User: The target is a bacterial cupin 2 conserved barrel domain-containing protein: MAIKKYQKHIITEFKPGLELPEFRGKPGVPNDRANFMMWLGDGVLKGSPYTEAVWLWPGAANPKGGFPQHAHEHNEIIGFFGTDTKNVYDLGGEIEFWLEDEKYMLRKSCLLFIPGGMKHCPIVFRRIDRPIFHFLMEMGGAYTEKNK

The starting design is an 88-residue minibinder: GGGSSEDDEENEKKFDKLAKQLKKLMLKAIKLMDKPLKKDPKLKKEAKKILKEMRKLLKERRKLAPDDQFNFDFMYTSMVFRLESALN

The predicted pose of the binder on its target:
Amino acid sequence: MAIKKYQKHIITEFKPGLELPEFRGKPGVPNDRANFMMWLGDGVLKGSPYTEAVWLWPGAANPKGGFPQHAHEHNEIIGFFGTDTKNVYDLGGEIEFWLEDEKYMLRKSCLLFIPGGMKHCPIVFRRIDRPIFHFLMEMGGAYTEKNK
Amino acid sequence: GGGSSEDDEENEKKFDKLAKQLKKLMLKAIKLMDKPLKKDPKLKKEAKKILKEMRKLLKERRKLAPDDQFNFDFMYTSMVFRLESALN
Repeated sequence: MAIKKYQKHIITEFKPGLELPEFRGKPGVPNDRANFMMWLGDGVLKGSPYTEAVWLWPGAANPKGGFPQHAHEHNEIIGFFGTDTKNVYDLGGEIEFWLEDEKYMLRKSCLLFIPGGMKHCPIVFRRIDRPIFHFLMEMGGAYTEKNK
Repeated sequence: GGGSSEDDEENEKKFDKLAKQLKKLMLKAIKLMDKPLKKDPKLKKEAKKILKEMRKLLKERRKLAPDDQFNFDFMYTSMVFRLESALN
């Protein structure tokens, strides 16, 4: 068998270097709430932006949620994708997400672009009827350099 | 929980107190992640201290409400990963 030269650029498992907080289950092992499936960042491959891929299961819904609103200098992309193969635009759930002072009820598969400095959250997983695939990516600083 | 409103109220107070502490640490972590942590040993030390304390508080908070923790655990787990990755 030929050795693949660039296989290290293809991540197919939860890489070491992050120590998970104590919680139910392990990365890559099913549970009734979420699976932090894999991550990528500078510590895995030099130069990589931080990204994580997460499955959200119906047990992840929690109307009591509320991650506090915040802003940061780096741009961020967040994805939420439904899993109805007959209607890929249906999220299969309802996610409350705040951008600045406005509430958005996300019911469709979506991408969010959050430029540096934009306040965002709280986020509340109101309802999850089907698994939702989620990822985020924090983009590095060249485009978000502080002002002049 | 259905039976004891007094125990639920006490646990909710403790849960809220830990959430306030976590919020403060998280906001500090976000500010630090905008800085060049890898190049400044003083910032690295501060970030590691915050990471350690966040892990401690998350463990305590989970004990109080193991079934009601996901929304906070998800976001704080993501933040712990982001901060830890920024240190690597």

How does it sit?

Model: Structures and binding changes here are all model predictions, with no experiment behind them. The binder's third helix lays F74, T77 and F81 against a largely hydrophobic surface around target F36. Its first helix follows the target loop from F67 to H74, and its second meets target E19, P21 and F23.

User: What does F81->L do?

Model: Predicted binding is about the same, so the baseline stays. In the third helix, leucine keeps phenylalanine's contacts with target L18, L20 and F36 but loses target F14 and Y50. An aromatic ring seems dispensable here.

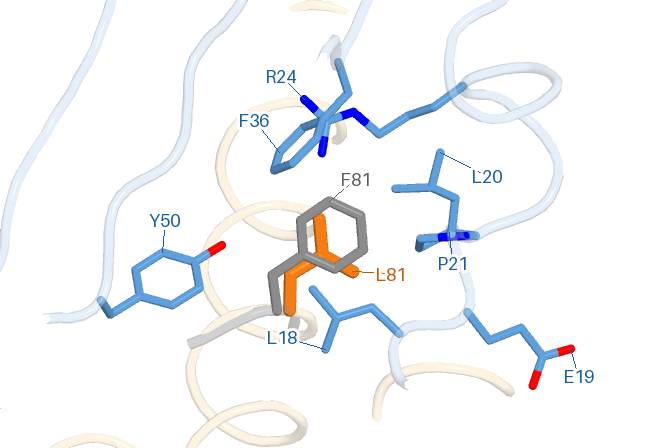
F81->L near target L18, L20, F36 and Y50, with the old side chain gray, the new one orange and target residues blue. The close-ups each come from a single predicted structure, whose polar contacts are dashed; the discussion ignores those that don't recur across predictions.

User: And R62->N + D67->N + F74->L + R82->L?

Model: Predicted binding is far weaker, and the binder cannot be placed reliably. Neutral side chains cannot reproduce the salt bridges from D67 to target R33 and from R82 to target E76 and E138. Hydrophobic F74 also shrinks, as does R62 beside target F23, so no single cause stands out.

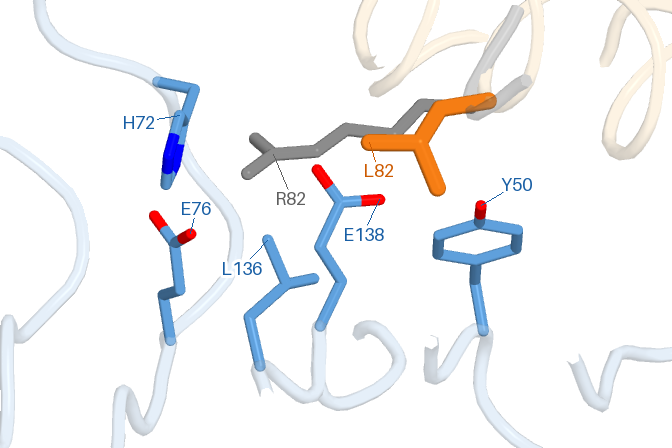
R82->L overlaid on the earlier pose, near target Y50, E76 and E138.

User: What about F70->W + M75->F + S78->V + F81->H?

Model: This design has weaker predicted binding and an uncertain pose. All the replacements lie in the third helix. Valine lacks the hydroxyl that S78 offers target E52, histidine brings polarity to a hydrophobic site, and the larger rings may crowd their neighbors.

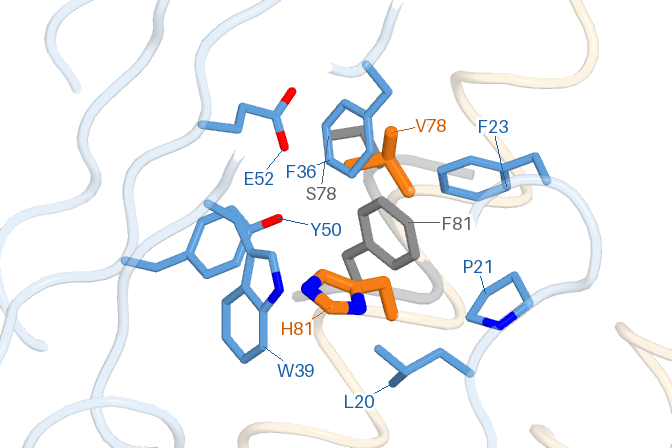
F81->H + S78->V near target F36, Y50 and E52.

User: How does Q21->K + F81->L + R82->K + S85->N fare?

Model: Predicted binding is far stronger, making this the baseline. In a shifted pose, N85 keeps serine's contacts with target W39 and Y50 and adds hydrogen bonds to the backbone of target D42 and G43. L81 now reaches target W39, K82 retains the salt bridge to target E138, and K21 makes no lasting contact. Asparagine's longer polar reach plausibly helps, though its share is not isolated.

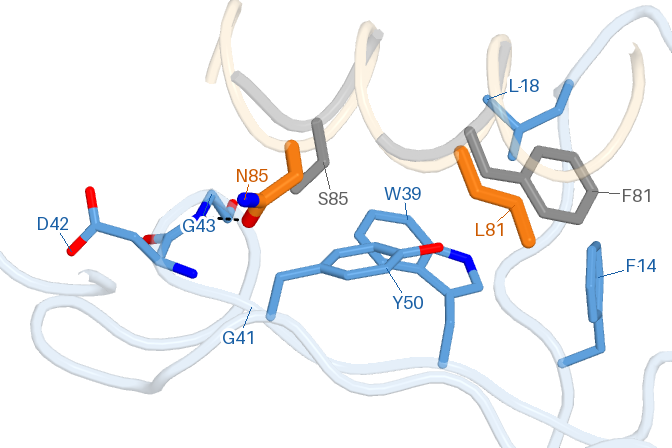
F81->L + S85->N near target W39, D42, G43 and Y50.

User: What follows from M26->E + L27->P + M75->I + L81->M?

Model: The prediction is far weaker binding, with no dependable pose. In the baseline, M26, L27 and M75 all touch target P68. Glutamate puts charge against that nonpolar ring and proline may disrupt the first helix, but the third-helix replacements could also contribute.

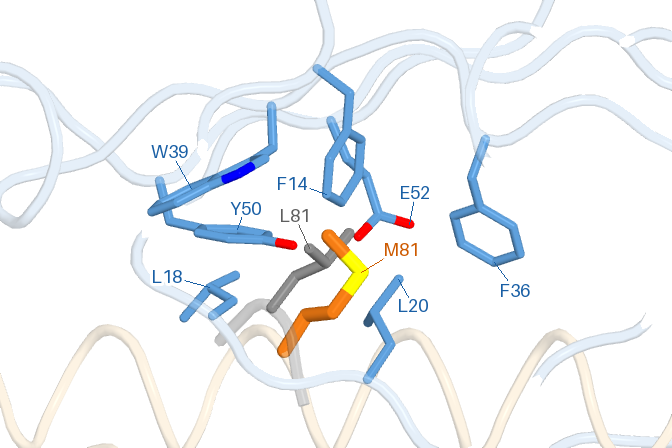
L81->M near target F14, F36, W39 and Y50.

User: And D34->E?

Model: Predicted binding is weaker. This first-helix aspartate touches target H72 and hydrogen-bonds to the backbone of target E73. Glutamate keeps only the histidine contact, suggesting that its extra carbon misplaces the acid group.

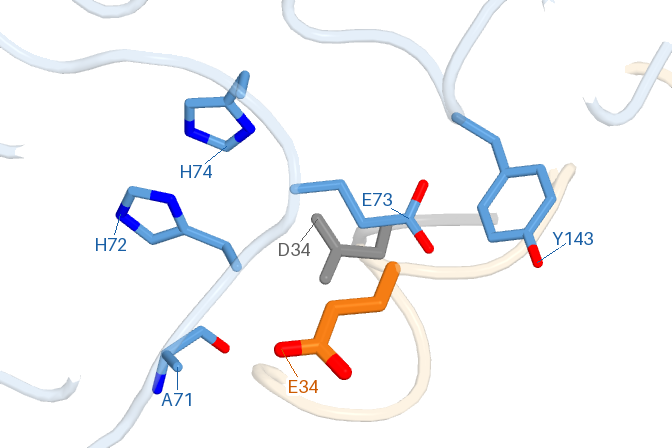
D34->E near target H72 and E73.

User: What does K38->F change?

Model: It makes predicted binding far weaker. The lysine, in the loop after the first helix, forms a salt bridge with target D42. Phenylalanine finds no steady partner, so this site appears to favor positive charge over hydrophobic bulk.

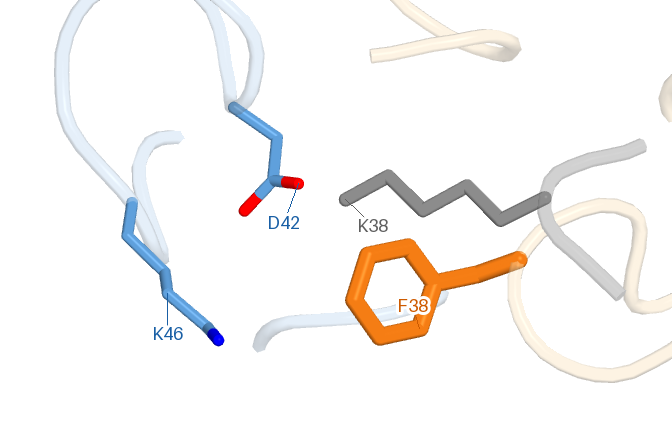
K38->F near target D42 and K46.

User: How about D34->I?

Model: Far weaker binding is predicted, and the pose is unresolved. Isoleucine's side chain cannot hydrogen-bond to the backbone of target E73. Together with the glutamate result, this suggests that both polarity and length matter.

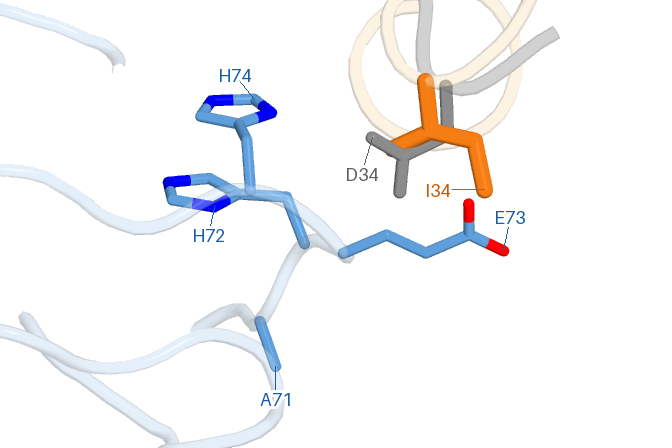
D34->I overlaid on the earlier pose, near target H72 and E73.

User: And L27->W + R55->F + N71->T + M75->T?

Model: Predicted binding comes out weaker. In the second helix, F55 still touches target E19 but cannot form arginine's salt bridge. T71 loses a hydrogen bond to the backbone of target K64, while W27 and T75 both leave target P68. Any of these losses could matter.

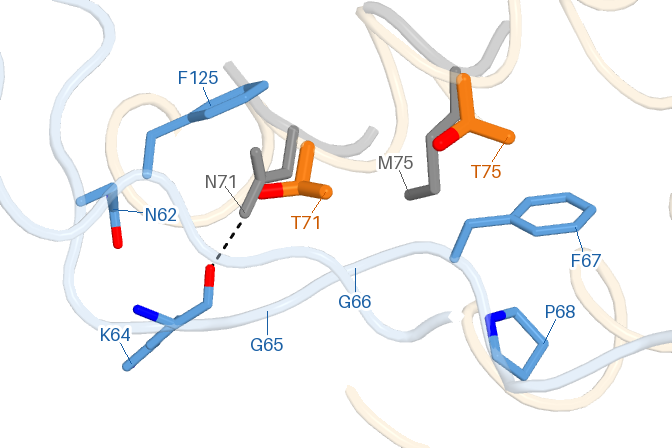
N71->T + M75->T near target K64, G66, F67 and P68.

User: What happens with G3->D + M75->D + K82->R + N85->H?

Model: Predicted binding weakens. The pose moves, and H85 loses target W39 and the hydrogen bond to target G43. D75 bonds to the backbone of target F67 but puts charge beside a hydrophobic ring. R82 regains its salt bridge to target E76, apparently without compensating, and D3 stays off the interface.

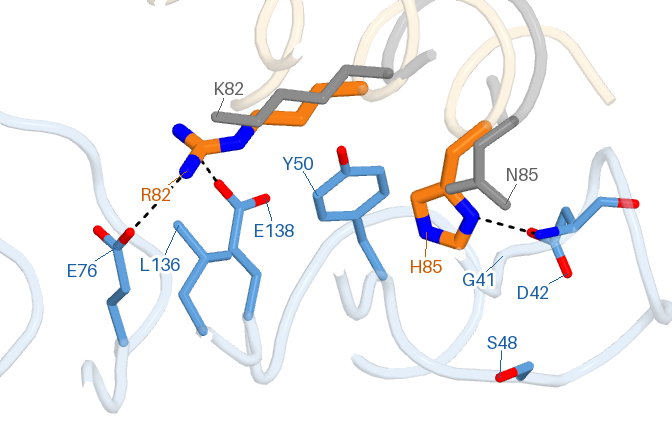
N85->H + K82->R near target D42, Y50, E76 and E138.

User: What about D16->Q + M75->L + T77->L + K82->Y?

Model: This design is predicted to bind far more weakly, and its placement is unreliable. Tyrosine cannot replace the salt bridge from K82 to target E138, and leucine may be too bulky where T77 meets target L20 and F36. M75->L reshapes the side chain beside target F67, whereas D16 has no steady contact to lose.

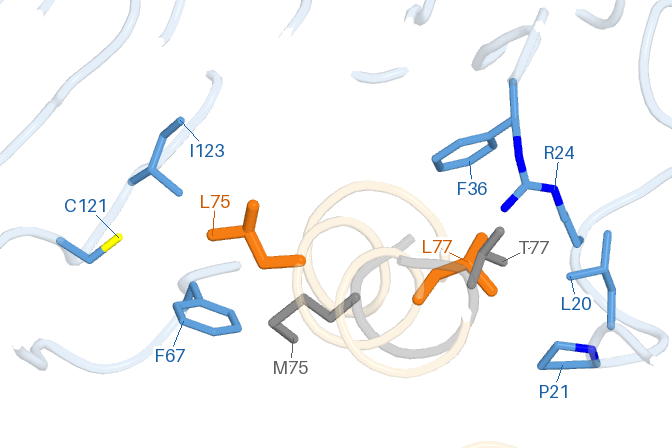
M75->L + T77->L near target L20, F36 and F67.

User: And L27->M + D34->N + R55->Y + V80->P?

Model: Predicted binding is far weaker. N34 preserves the hydrogen bond to target E73, but the pose shifts, M27 leaves target P68, and Y55 gives up the salt bridge to target E19. P80 loses valine's contact with target L20 and may distort the third helix. Asparagine cannot be judged separately here.

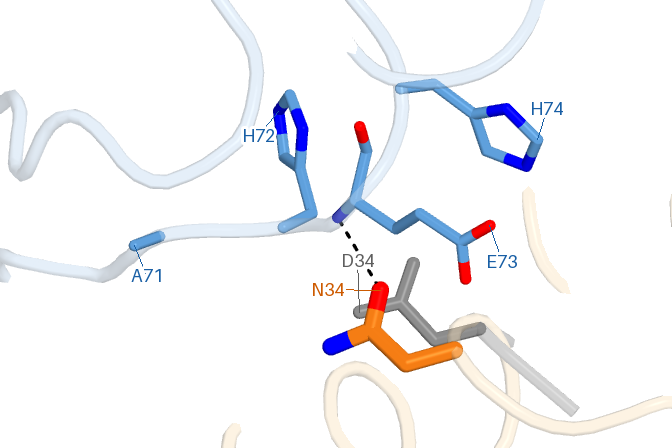
D34->N near target H72 and E73.

User: How does M26->G + R55->K + V80->I + K82->R compare?

Model: Its predicted binding is weaker. The binder shifts, G26 loses target P68, and K55 only grazes target E19, so keeping the charge does not preserve that salt bridge. I80 moves from target L20 to P21. R82 again reaches target E76 without an overall gain.

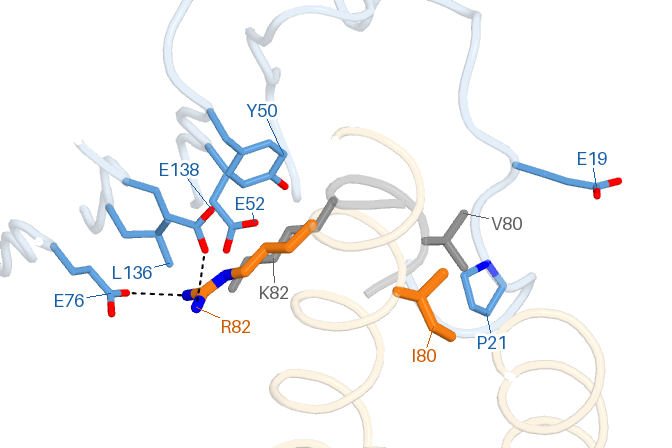
K82->R + V80->I near target P21, E76 and E138.

User: What does L81->M do alone?

Model: Predicted binding becomes far weaker. Methionine gains target L18 and L20 but loses target Y50. The pose shifts, separating L27 from target P68 and breaking the salt bridge between R55 and target E19. Since phenylalanine and leucine perform alike in the starting design, the drawback may be methionine's flexible shape.

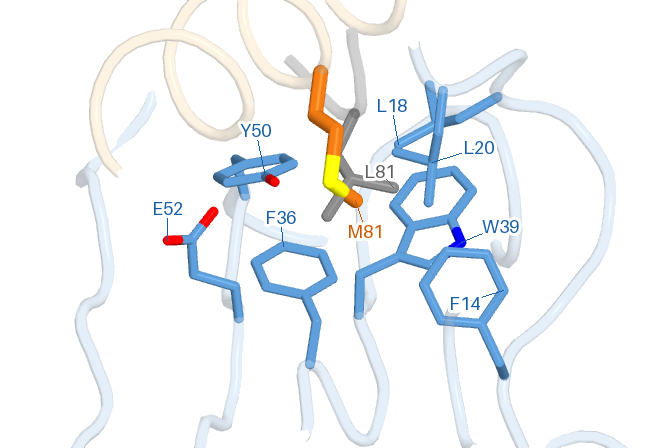
L81->M near target L18, L20, W39 and Y50.

User: And I30->T?

Model: Far weaker binding is predicted. This first-helix isoleucine touches target F67 and H70. Threonine sits against target H70 and H72 instead, and L27 loses target P68 as the binder moves. The smaller, more polar side chain probably supports this loop less well.

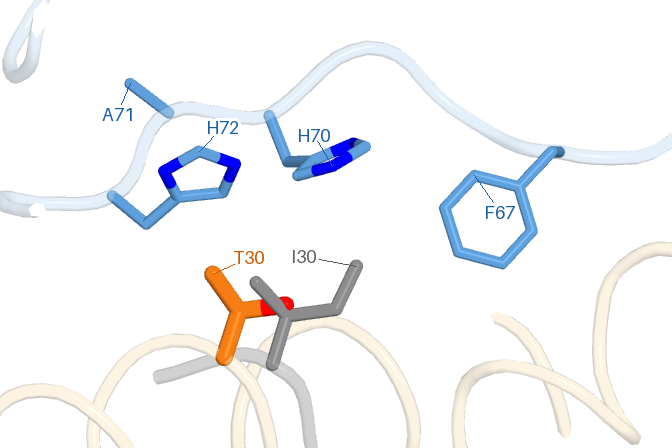
I30->T near target F67, H70 and H72.

User: What about D67->G + F72->L + M75->I + Y76->N?

Model: Predicted binding is far weaker with these third-helix replacements. I75 keeps target F67 but loses target G66 and P68, and N76 loses tyrosine's contact with target P21. G67 retains the backbone hydrogen bond to target R33, and position 72 stays off the interface. Reduced nonpolar contact is one plausible cause.

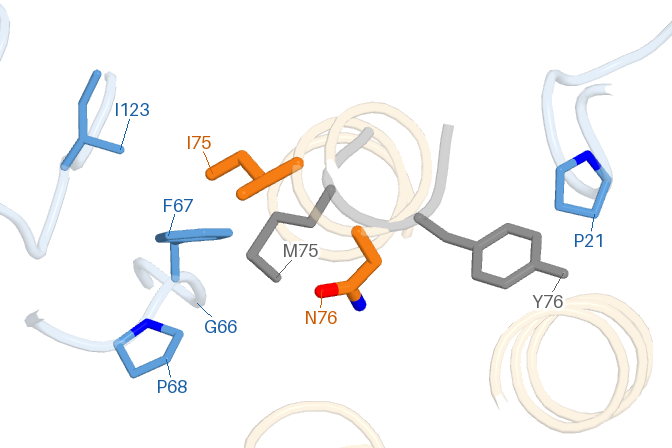
M75->I + Y76->N near target P21, F67 and P68.

User: And D73->I?

Model: The result is weaker predicted binding. Both side chains touch target F23 from the third helix, so the local contact does not explain it. Elsewhere, F70 loses target F23 and R55 loses its salt bridge, hinting at an indirect effect.

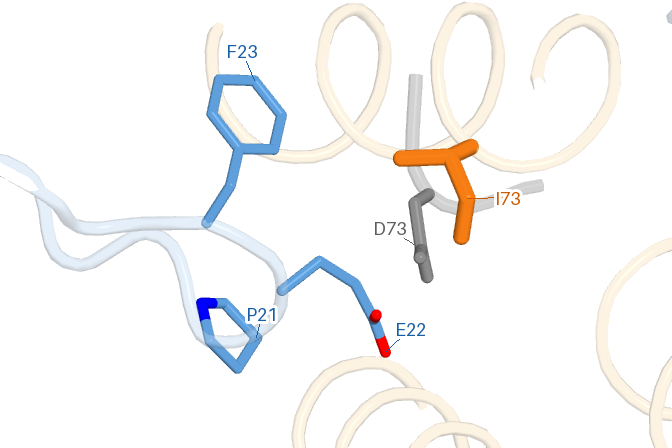
D73->I near target P21 and F23.

User: What does A65->P do?

Model: Predicted binding is stronger, and this design becomes the baseline. Neither residue has a steady target contact from the loop before the third helix. F15 gains target K64 and F74 gains target L56, while other contacts disappear. Proline may stiffen the loop and help position the helix, though the contacts do not establish that.

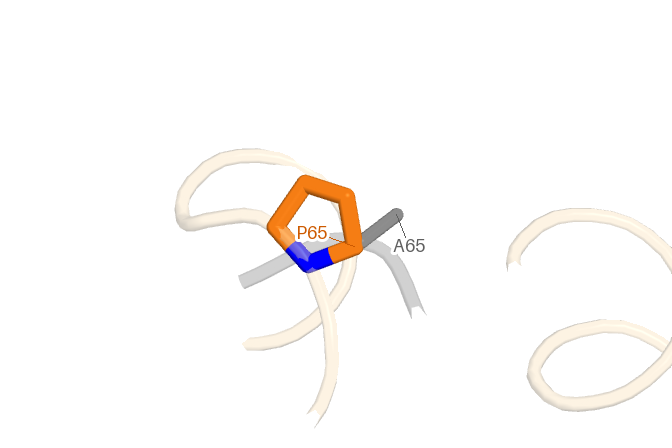
A65->P, with no target residue close enough to be drawn.

User: And M26->F + I30->F + F74->Y + N85->S?

Model: Predicted binding is weaker. F26 adds target H70 and F30 adds target H72, but S85 loses target G41 and the hydrogen bond to target G43. Y74 keeps the same neighbors while bringing a hydroxyl into a hydrophobic pocket. Either of those last two changes might outweigh the added contacts.

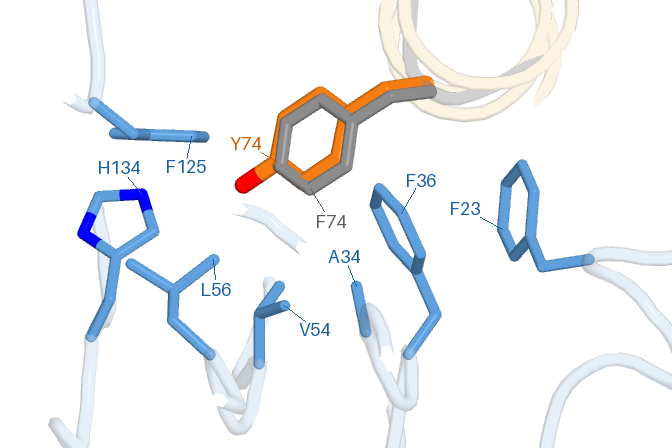
F74->Y near target F36, V54, L56 and F125.

User: Which design is best overall, and what does this target want?

Model: The best carries Q21->K + A65->P + F81->L + R82->K + S85->N, with a confidently modelled interface and far stronger predicted binding than the start: GGGSSEDDEENEKKFDKLAKKLKKLMLKAIKLMDKPLKKDPKLKKEAKKILKEMRKLLKERRKLPPDDQFNFDFMYTSMVLKLENALN

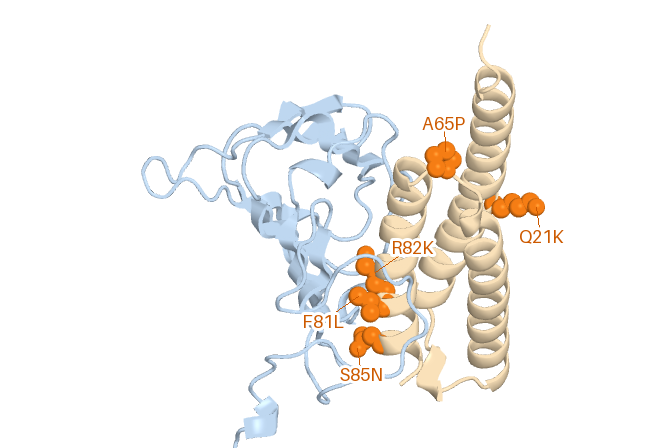
The final complex, with the target pale blue, the binder pale orange and side chains differing from the start as orange spheres.

The predictions favor a third helix that sets hydrophobic F74 and L81 against the target surface spanning V54, F125, F36, W39 and Y50, with M75 beside target F67 and proline in the preceding loop. Near the helix's end, they favor K82 opposite target E138 and N85 bonding to the backbone of target D42 and G43, although those residues arrive together.

Along the first helix, they favor nonpolar M26, L27 and I30 against the target loop from F67 to H70, followed by short, polar D34 at the backbone of target E73. Positive K38 and R55 suit target D42 and E19. Single replacements argue against threonine at 30, glutamate or isoleucine at 34, phenylalanine at 38, isoleucine at 73 and methionine at 81. Combined replacements suggest, less directly, avoiding proline within the helices and charge at the nonpolar contacts.